# A helical minibinder against holo-[acyl-carrier-protein] synthase

The starting design was a 67-residue minibinder whose three helices lay against holo-[acyl-carrier-protein] synthase from Deferribacter. All structures and changes in binding described here came from computation, not experiment.

Target sequence: MLGCDIIEISRIKKAYLKYGEKFLDKILSNTEKKIFMEKEGSKYFYLAGRFAAKEAVVKCEDKKILSYTNIEILNSKTGKPFVKIKGVVRDDLKISISHSKDYAIAVCAKL

Starting design: HHHHDDDDEDYDEEFLKDIEKLAKRYKLDNKDQAKYIEKALKIAKEDGMNPEMQEFLEKLLEKLKNQ

This is the structural model for those sequences.
């Protein structure tokens, strides 16, 4: 199974500016929100990348995910992204996230 | 019977609809999937996104064309 998502970073920025912390609370886990709060010049890239990554996971996992906050996209010590769903690491899900100046793209593959 | 979707969070309908618009517009759908993946691949190539991303997109596009 493969999933892919593209998101315009400006749409994510606009949603964050409109809804503030309410938007973060809907999309990010507490761990991810702490990481977001520590960023300065790259925070909208991070937020857009996480949204795209969670959407790619949902598309890859047959769409039964109930909440974005139950899908965590975290980085290992080497910087590689990995997926946790409801607190369980999903080694069977491979994820890649990349940005341009205007877009975030994420791809999820299930082995 | 009772669903706990959004039950302990005080979100209004406009907020939830705006979140759904962000998600629905880019979900893979039958007829538009190949065009969506082609757009993603074009962006990834033009902007020099990582080669692993480009390879995944190429494989996904090939799979969609062969179905």
């Amino acid at each position: 199974m493969l999933g892919c998502d593209i998101i315009e970073i400006s749409r994510i920025k606009k949603a964050y500016l409109k809804y503030g912390e309410k938007f973060l609370d809907k999309i990010l886990s507490n761990t991810e929100k702490k990481i977001f709060m520590e960023k300065e010049g790259s925070k909208y890239f991070y937020l857009a990348g996480r949204f795209a990554a969670k959407e790619a996971v949902v598309k890859c996992e047959d769409k039964k995910i109930l909440s974005y906050t139950n899908i965590e996209i975290l980085n290992s010590k080497t910087g590689k992204p990995f997926v946790k769903i409801k607190g369980v690491v999903r080694d069977d899900l491979k994820i890649s996230i990349s940005h341009s100046k205007d877009y975030a793209i994420a791809v999820c593959a299930k082995l | 019977h009772h669903h706990h979707d959004d039950d302990d969070e005080d979100y209004d309908e406009e907020f939830l609809k705006d979140i759904e618009k962000l998600a629905k517009r880019y979900k893979l759908d039958n007829k538009d999937q190949a065009k969506y993946i082609e757009k993603a691949l074009k962006i990834a190539k033009e902007d020099g996104m990582n080669p692993e991303m480009q390879e995944f997109l190429e494989k996904l596009l090939e799979k969609l064309k062969n179905q």

The binder's first helix met a helical part of the target. Binder F15, I19 and L22 gathered around target F23, while binder D12, E14 and D18 formed salt bridges with target lysines. The other two helices covered the target's strands. From the second, Y36, I37, A40 and I43 rested on a patch that included target C4, I6, Y103 and I105. From the third, M53, F56 and L57 met target V107, and binder L60 reached target L2.

## The first two helices and their polar contacts

The first replacement, D18->E in the first helix, left predicted affinity about the same. Like aspartate, glutamate formed a salt bridge with target K18 and both hydrogen-bonded to and leaned against target Y19. The site apparently had room for an extra methylene but gained nothing from it, and D18 stayed.

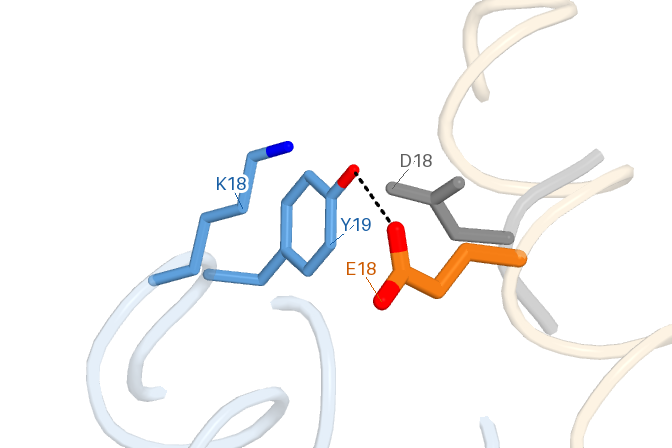
D18->E, with the old side chain in gray, the new one in orange, and target K18 and Y19 in blue. These views use one predicted model apiece and draw its polar contacts as dashes; the text counts only contacts that most of the models share.

With Y36->I in the second helix, predicted affinity fell. Tyrosine had lain against target D5 and I6, hydrogen-bonding to D5 and to the backbone of I6. The variant could not be placed reliably on the target, plausibly because isoleucine has neither tyrosine's reach nor its hydroxyl. Y36 was retained.

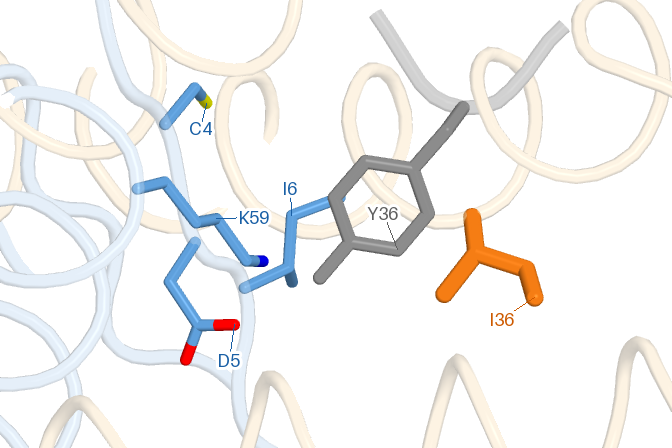
Y36->I laid onto the earlier pose, beside target C4, D5, I6 and K59.

A23->G, in the first helix, made no clear difference to predicted affinity and was not kept. Alanine had only grazed target F51, E55 and Y68, and glycine did the same, so the methyl group seemed to contribute little in this design.

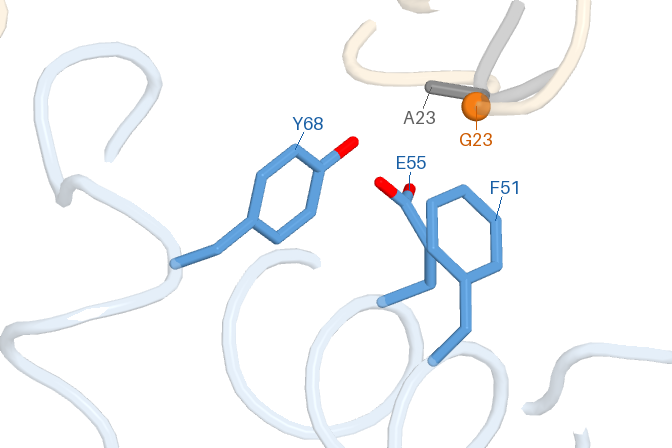
A23->G near target F51, E55 and Y68.

The next design carried Y36->W, and its predicted affinity fell. No dependable binding pose emerged, and tyrosine again stayed. Tryptophan is aromatic too, but it is bulkier and holds its hydrogen-bond donor elsewhere. Together with the isoleucine result, this suggested that the site at target D5 and I6 suited tyrosine's particular shape and hydroxyl.

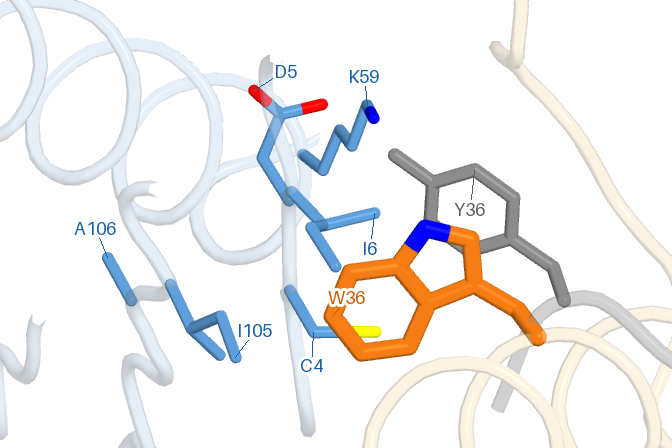
Y36->W among target C4, D5, I6, K59, I105 and A106.

After D18->N, predicted affinity fell sharply, and the design, whose position on the target was uncertain, was dropped. Asparagine is nearly the size of aspartate but is neutral, so it cannot form the salt bridge with target K18. Since glutamate had been tolerated, negative charge probably mattered more here than length.

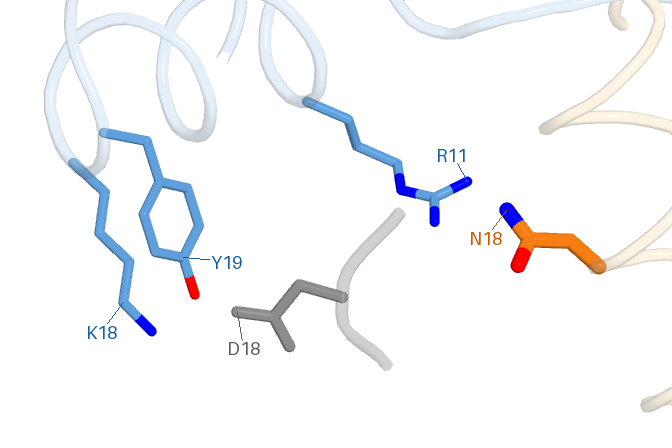
D18->N laid onto the earlier pose, with target R11, K18 and Y19.

One design combined K27->E in the first helix with I37->L and I43->Y in the second, and predicted affinity fell. Binder K27 had made no lasting contact, I37 had touched target C4, and binder I43 had sat against target Y103 and I105. A tyrosine at position 43 may have crowded that patch, but without a trustworthy pose or separate tests, no single replacement could be blamed. None was kept.

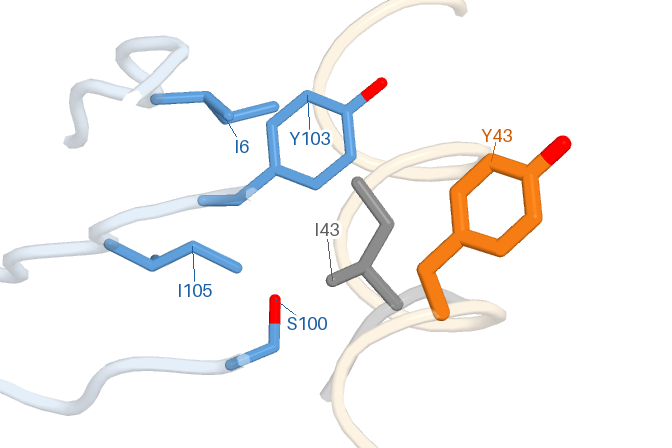
I43->Y laid onto the earlier pose, beside target I6, S100, Y103 and I105.

## The target's strands and the adjoining loop

D47->E, at the end of the second helix, raised predicted affinity. Aspartate had touched and hydrogen-bonded to S100 in a target loop. Glutamate preserved those contacts and also reached target Y103, while binder N50 gained a backbone hydrogen bond with target S98. The longer reach seemed to outweigh any repulsion from the nearby negative charge of target D102. This became the best design so far.

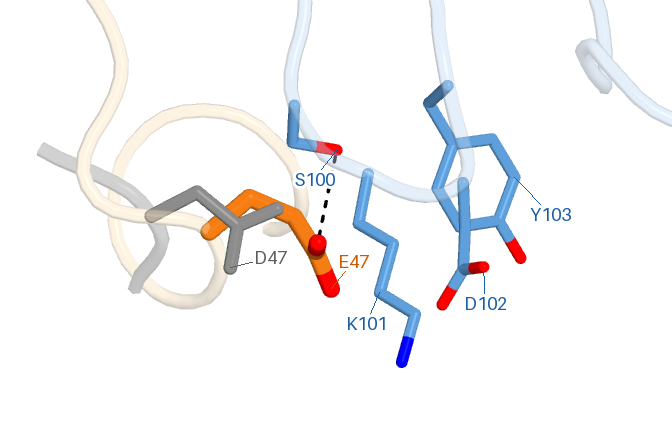
D47->E beside target S100, K101, D102 and Y103.

On that new background, L64->F in the third helix lowered predicted affinity. Leucine had only brushed target L2, and phenylalanine settled against it, but binder I37 lost its contact with target C4. The larger ring may have made its own contact by disturbing the fit nearby. L64 stayed.

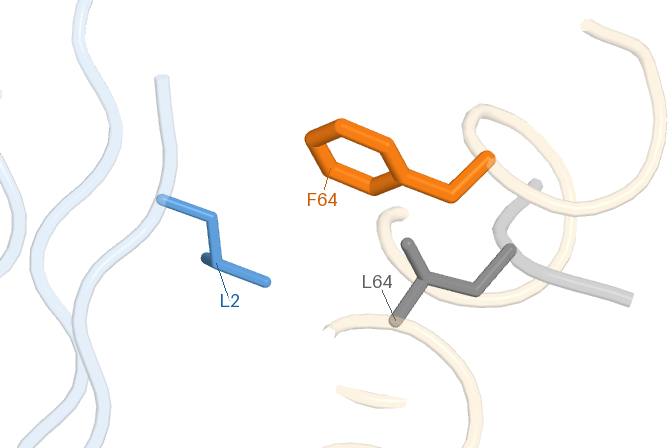
L64->F next to target L2.

I37->A and A40->E in the second helix came together with N50->T in the following loop, and predicted affinity fell steeply. Binder I37 had contacted target C4, binder A40 had nestled against target I6 and I105, and binder N50 had made the backbone hydrogen bond with target S98. The variant had no reliable pose and was discarded. Forcing a carboxylate between two isoleucines was a likely cost, though its effect was not isolated.

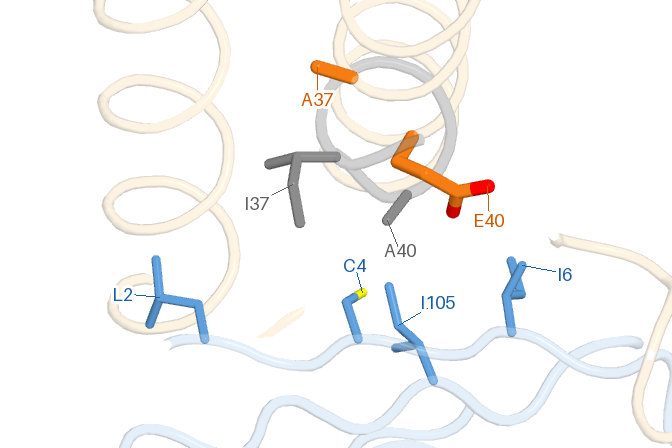
A40->E and I37->A with target L2, C4, I6 and I105.

When L60->M was made in the third helix, predicted affinity rose. Leucine had contacted target L2, whereas methionine touched both L2 and V107. Its longer, flexible side chain presumably spanned these hydrophobic strand residues more easily. M60 joined E47 in the best design so far.

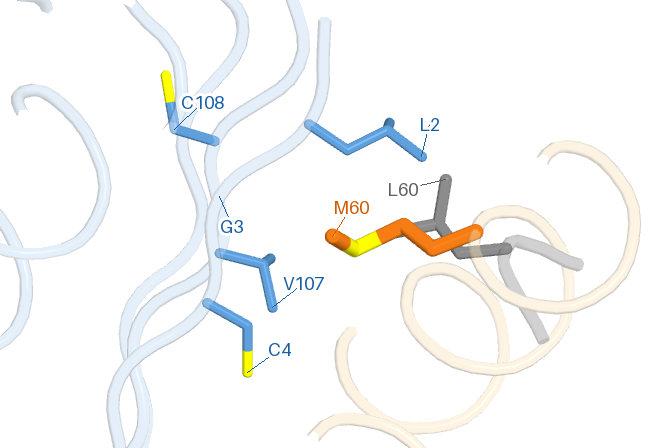
L60->M with target L2, G3, C4, V107 and C108.

## The helical patch and the margins of the interface

F15->M in the first helix left predicted affinity essentially level. Methionine met the same target residues as phenylalanine: Y19, K22, F23 and K26. Binder Y11 also gained contact with target Y19, and binder L16 and I19 with target K26, without evident benefit. A large nonpolar side chain appeared sufficient, with or without a ring, and F15 remained.

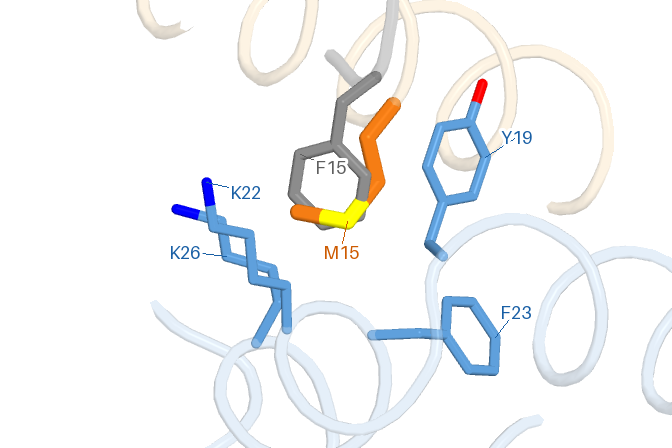
F15->M against target Y19, K22, F23 and K26.

Shortening a second-helix side chain with I37->V had little effect on predicted affinity. Isoleucine had rested on target C4, which valine scarcely reached. Close packing there therefore seemed dispensable, although the replacement offered no advantage and was not adopted.

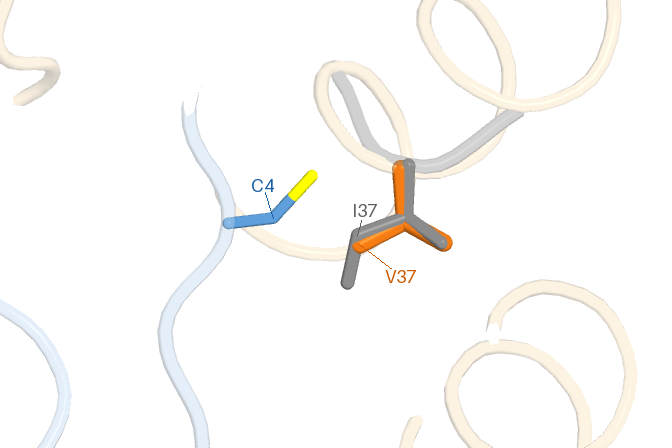
I37->V beside target C4.

With H3->P, in the binder's N-terminal loop, predicted affinity held steady. Neither histidine nor proline made a persistent contact with the target, which probably explained why restricting the backbone here mattered so little. H3 stayed.

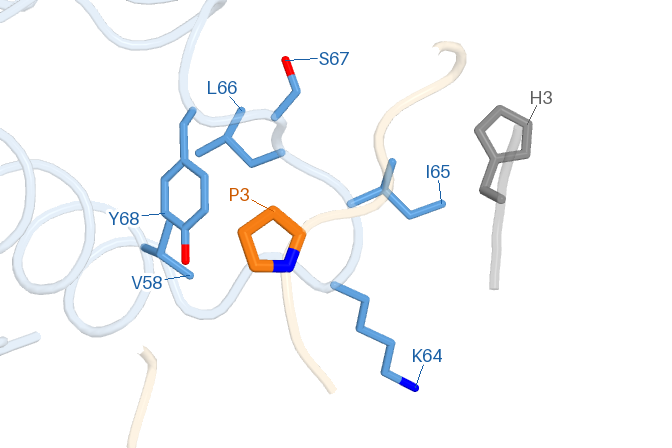
H3->P, with the old binder laid onto the new pose, and target V58, K64, I65, L66, S67 and Y68.

Q33->E in the second helix brought no appreciable change in predicted affinity and was left behind. Glutamine had just skimmed target L2, and glutamate found no stable partner. The lost contact was apparently too slight to matter in this design.

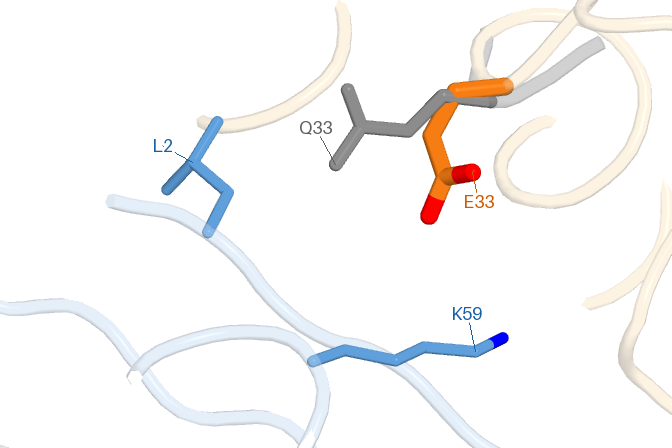
Q33->E with target L2 and K59.

Further along that helix, A44->S left predicted affinity much as it was. Both small side chains lay at the edge of contact with target I105, and the added hydroxyl made no hydrogen bond to the target. Alanine was retained.

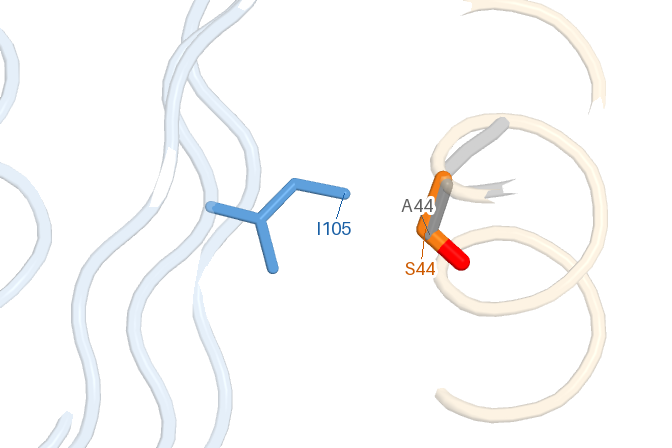
A44->S near target I105.

## The end of the first helix, facing target E55 and Y68

R25->S and Y26->R in the first helix were combined with K63->R in the third, and predicted affinity rose. Previously, binder R25 had formed a salt bridge with target E55, while binder Y26 and K63 had no consistent partners. Now R26 took over that salt bridge, lay against target V58 and hydrogen-bonded to target Y68. Binder S25 hydrogen-bonded to target D5 and K59, and binder R63 touched target L2.

Moving the arginine one position around the helix may have let it use both its charged tip and its nonpolar stem, while making room for serine's hydrogen bonds. The individual contributions were not separated, and all three replacements entered the best design so far.

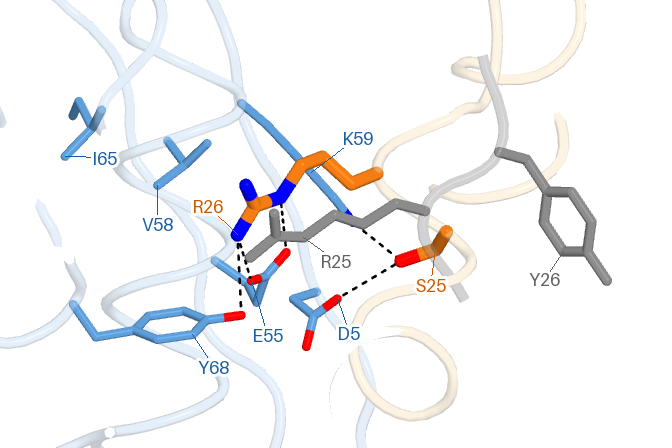
Y26->R and R25->S, with the old binder laid onto the new pose, among target D5, E55, V58, K59, I65 and Y68.

A23->G was then tried on this background, and predicted affinity fell. Glycine kept alanine's faint contacts with target F51 and E55 but lost the one with Y68, a difference that hardly explained the result alone. The same replacement had been neutral earlier. Because glycine tends to loosen helices, it may have become costly only once nearby binder R26 needed holding against the target. A23 was kept.

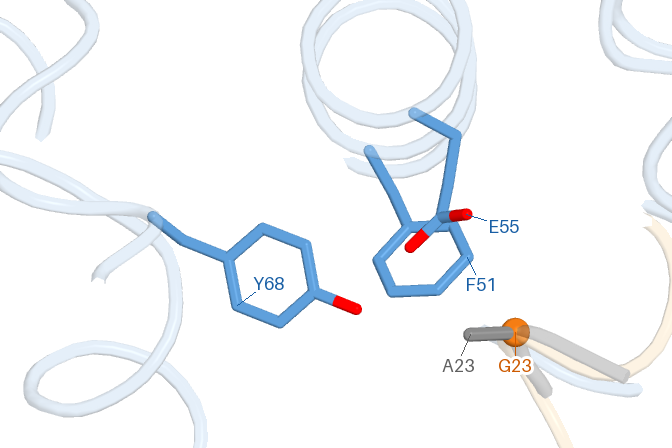
A23->G beside target F51, E55 and Y68.

## The surface around target S98

With E47->I at the end of the second helix, predicted affinity fell. Isoleucine lay against target S98, H99 and S100, but gave up glutamate's hydrogen bond to S100 and its contact with target Y103.

Other contacts shifted too. Binder Y36 gained a hydrogen bond to target D5 but left target C4, and binder K39 and M49 reached target Y103 and S96, respectively. Binder Q33 lost a hydrogen bond to the backbone of target L2, and binder A40 lost touch with target I105. Across aspartate, glutamate and isoleucine, position 47 seemed best served by combining reach with a hydrogen-bonding tip. E47 stayed.

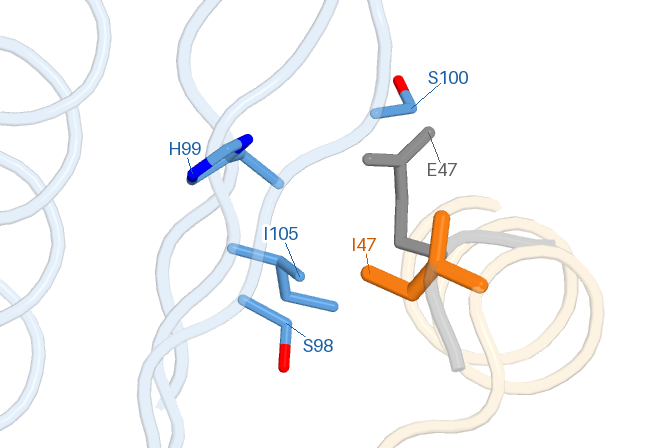
E47->I, with the old binder laid onto the new pose, near target S98, H99, S100 and I105.

M53->L in the third helix raised predicted affinity and was kept. Leucine held methionine's contacts with target S96, S98, I105 and V107 and lost the one with I97, while neighbouring binder E52 gained a salt bridge with target K80. Leucine is less flexible and sits well in helices, so it may have steadied this segment in a position that allowed the new charge pair.

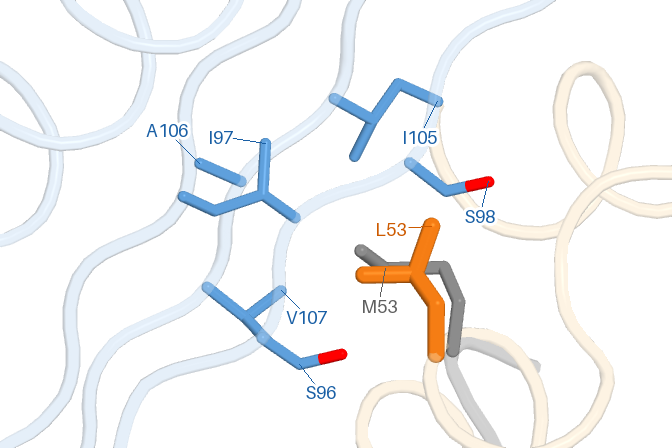
M53->L against target S96, I97, S98, I105, A106 and V107.

## The interface as a whole

That last design was the best overall. It carried R25->S, Y26->R, D47->E, M53->L, L60->M and K63->R, its interface was modelled with confidence, and its predicted affinity was far above that of the starting design.

Final design: HHHHDDDDEDYDEEFLKDIEKLAKSRKLDNKDQAKYIEKALKIAKEEGMNPELQEFLEKMLERLKNQ

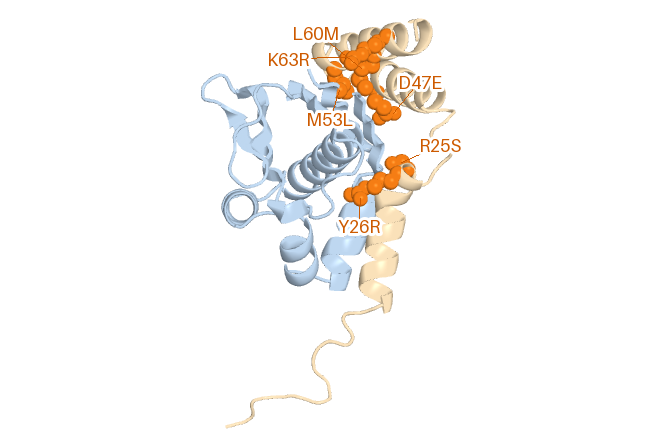
The whole final complex, with the target in pale blue, the binder in pale orange, and side chains that differ from the start as orange spheres.

On the target's helical side, the predictions favored an acidic residue at binder position 18, facing target K18 and Y19. Beside it, large nonpolar side chains at binder positions 15, 19 and 22 covered target F23. Of these, only position 15 was varied, and it accepted phenylalanine or methionine. Binder S25 and R26, favored as a group with R63, extended the polar contacts across target D5, E55, K59 and Y68.

Over the strands, the predictions favored tyrosine at binder position 36 against target D5 and I6, leucine at 53 over target I105 and V107, and methionine at 60 between target L2 and V107. At the adjoining loop, they preferred glutamate at binder position 47, long enough to touch target Y103 while hydrogen-bonding to target S100.

They argued against removing the charge at binder position 18, exchanging Y36 for isoleucine or tryptophan, placing isoleucine at 47 or phenylalanine at 64, and using glycine at 23 once the nearby polar contacts had formed. A charge at 40 and a large ring at 43 were also suspect, though only from combined replacements. Added bulk or extra contacts alone did not reliably raise predicted affinity. The predictions favored nonpolar side chains that fitted the strands, bordered by polar groups with the charge and reach to meet their partners.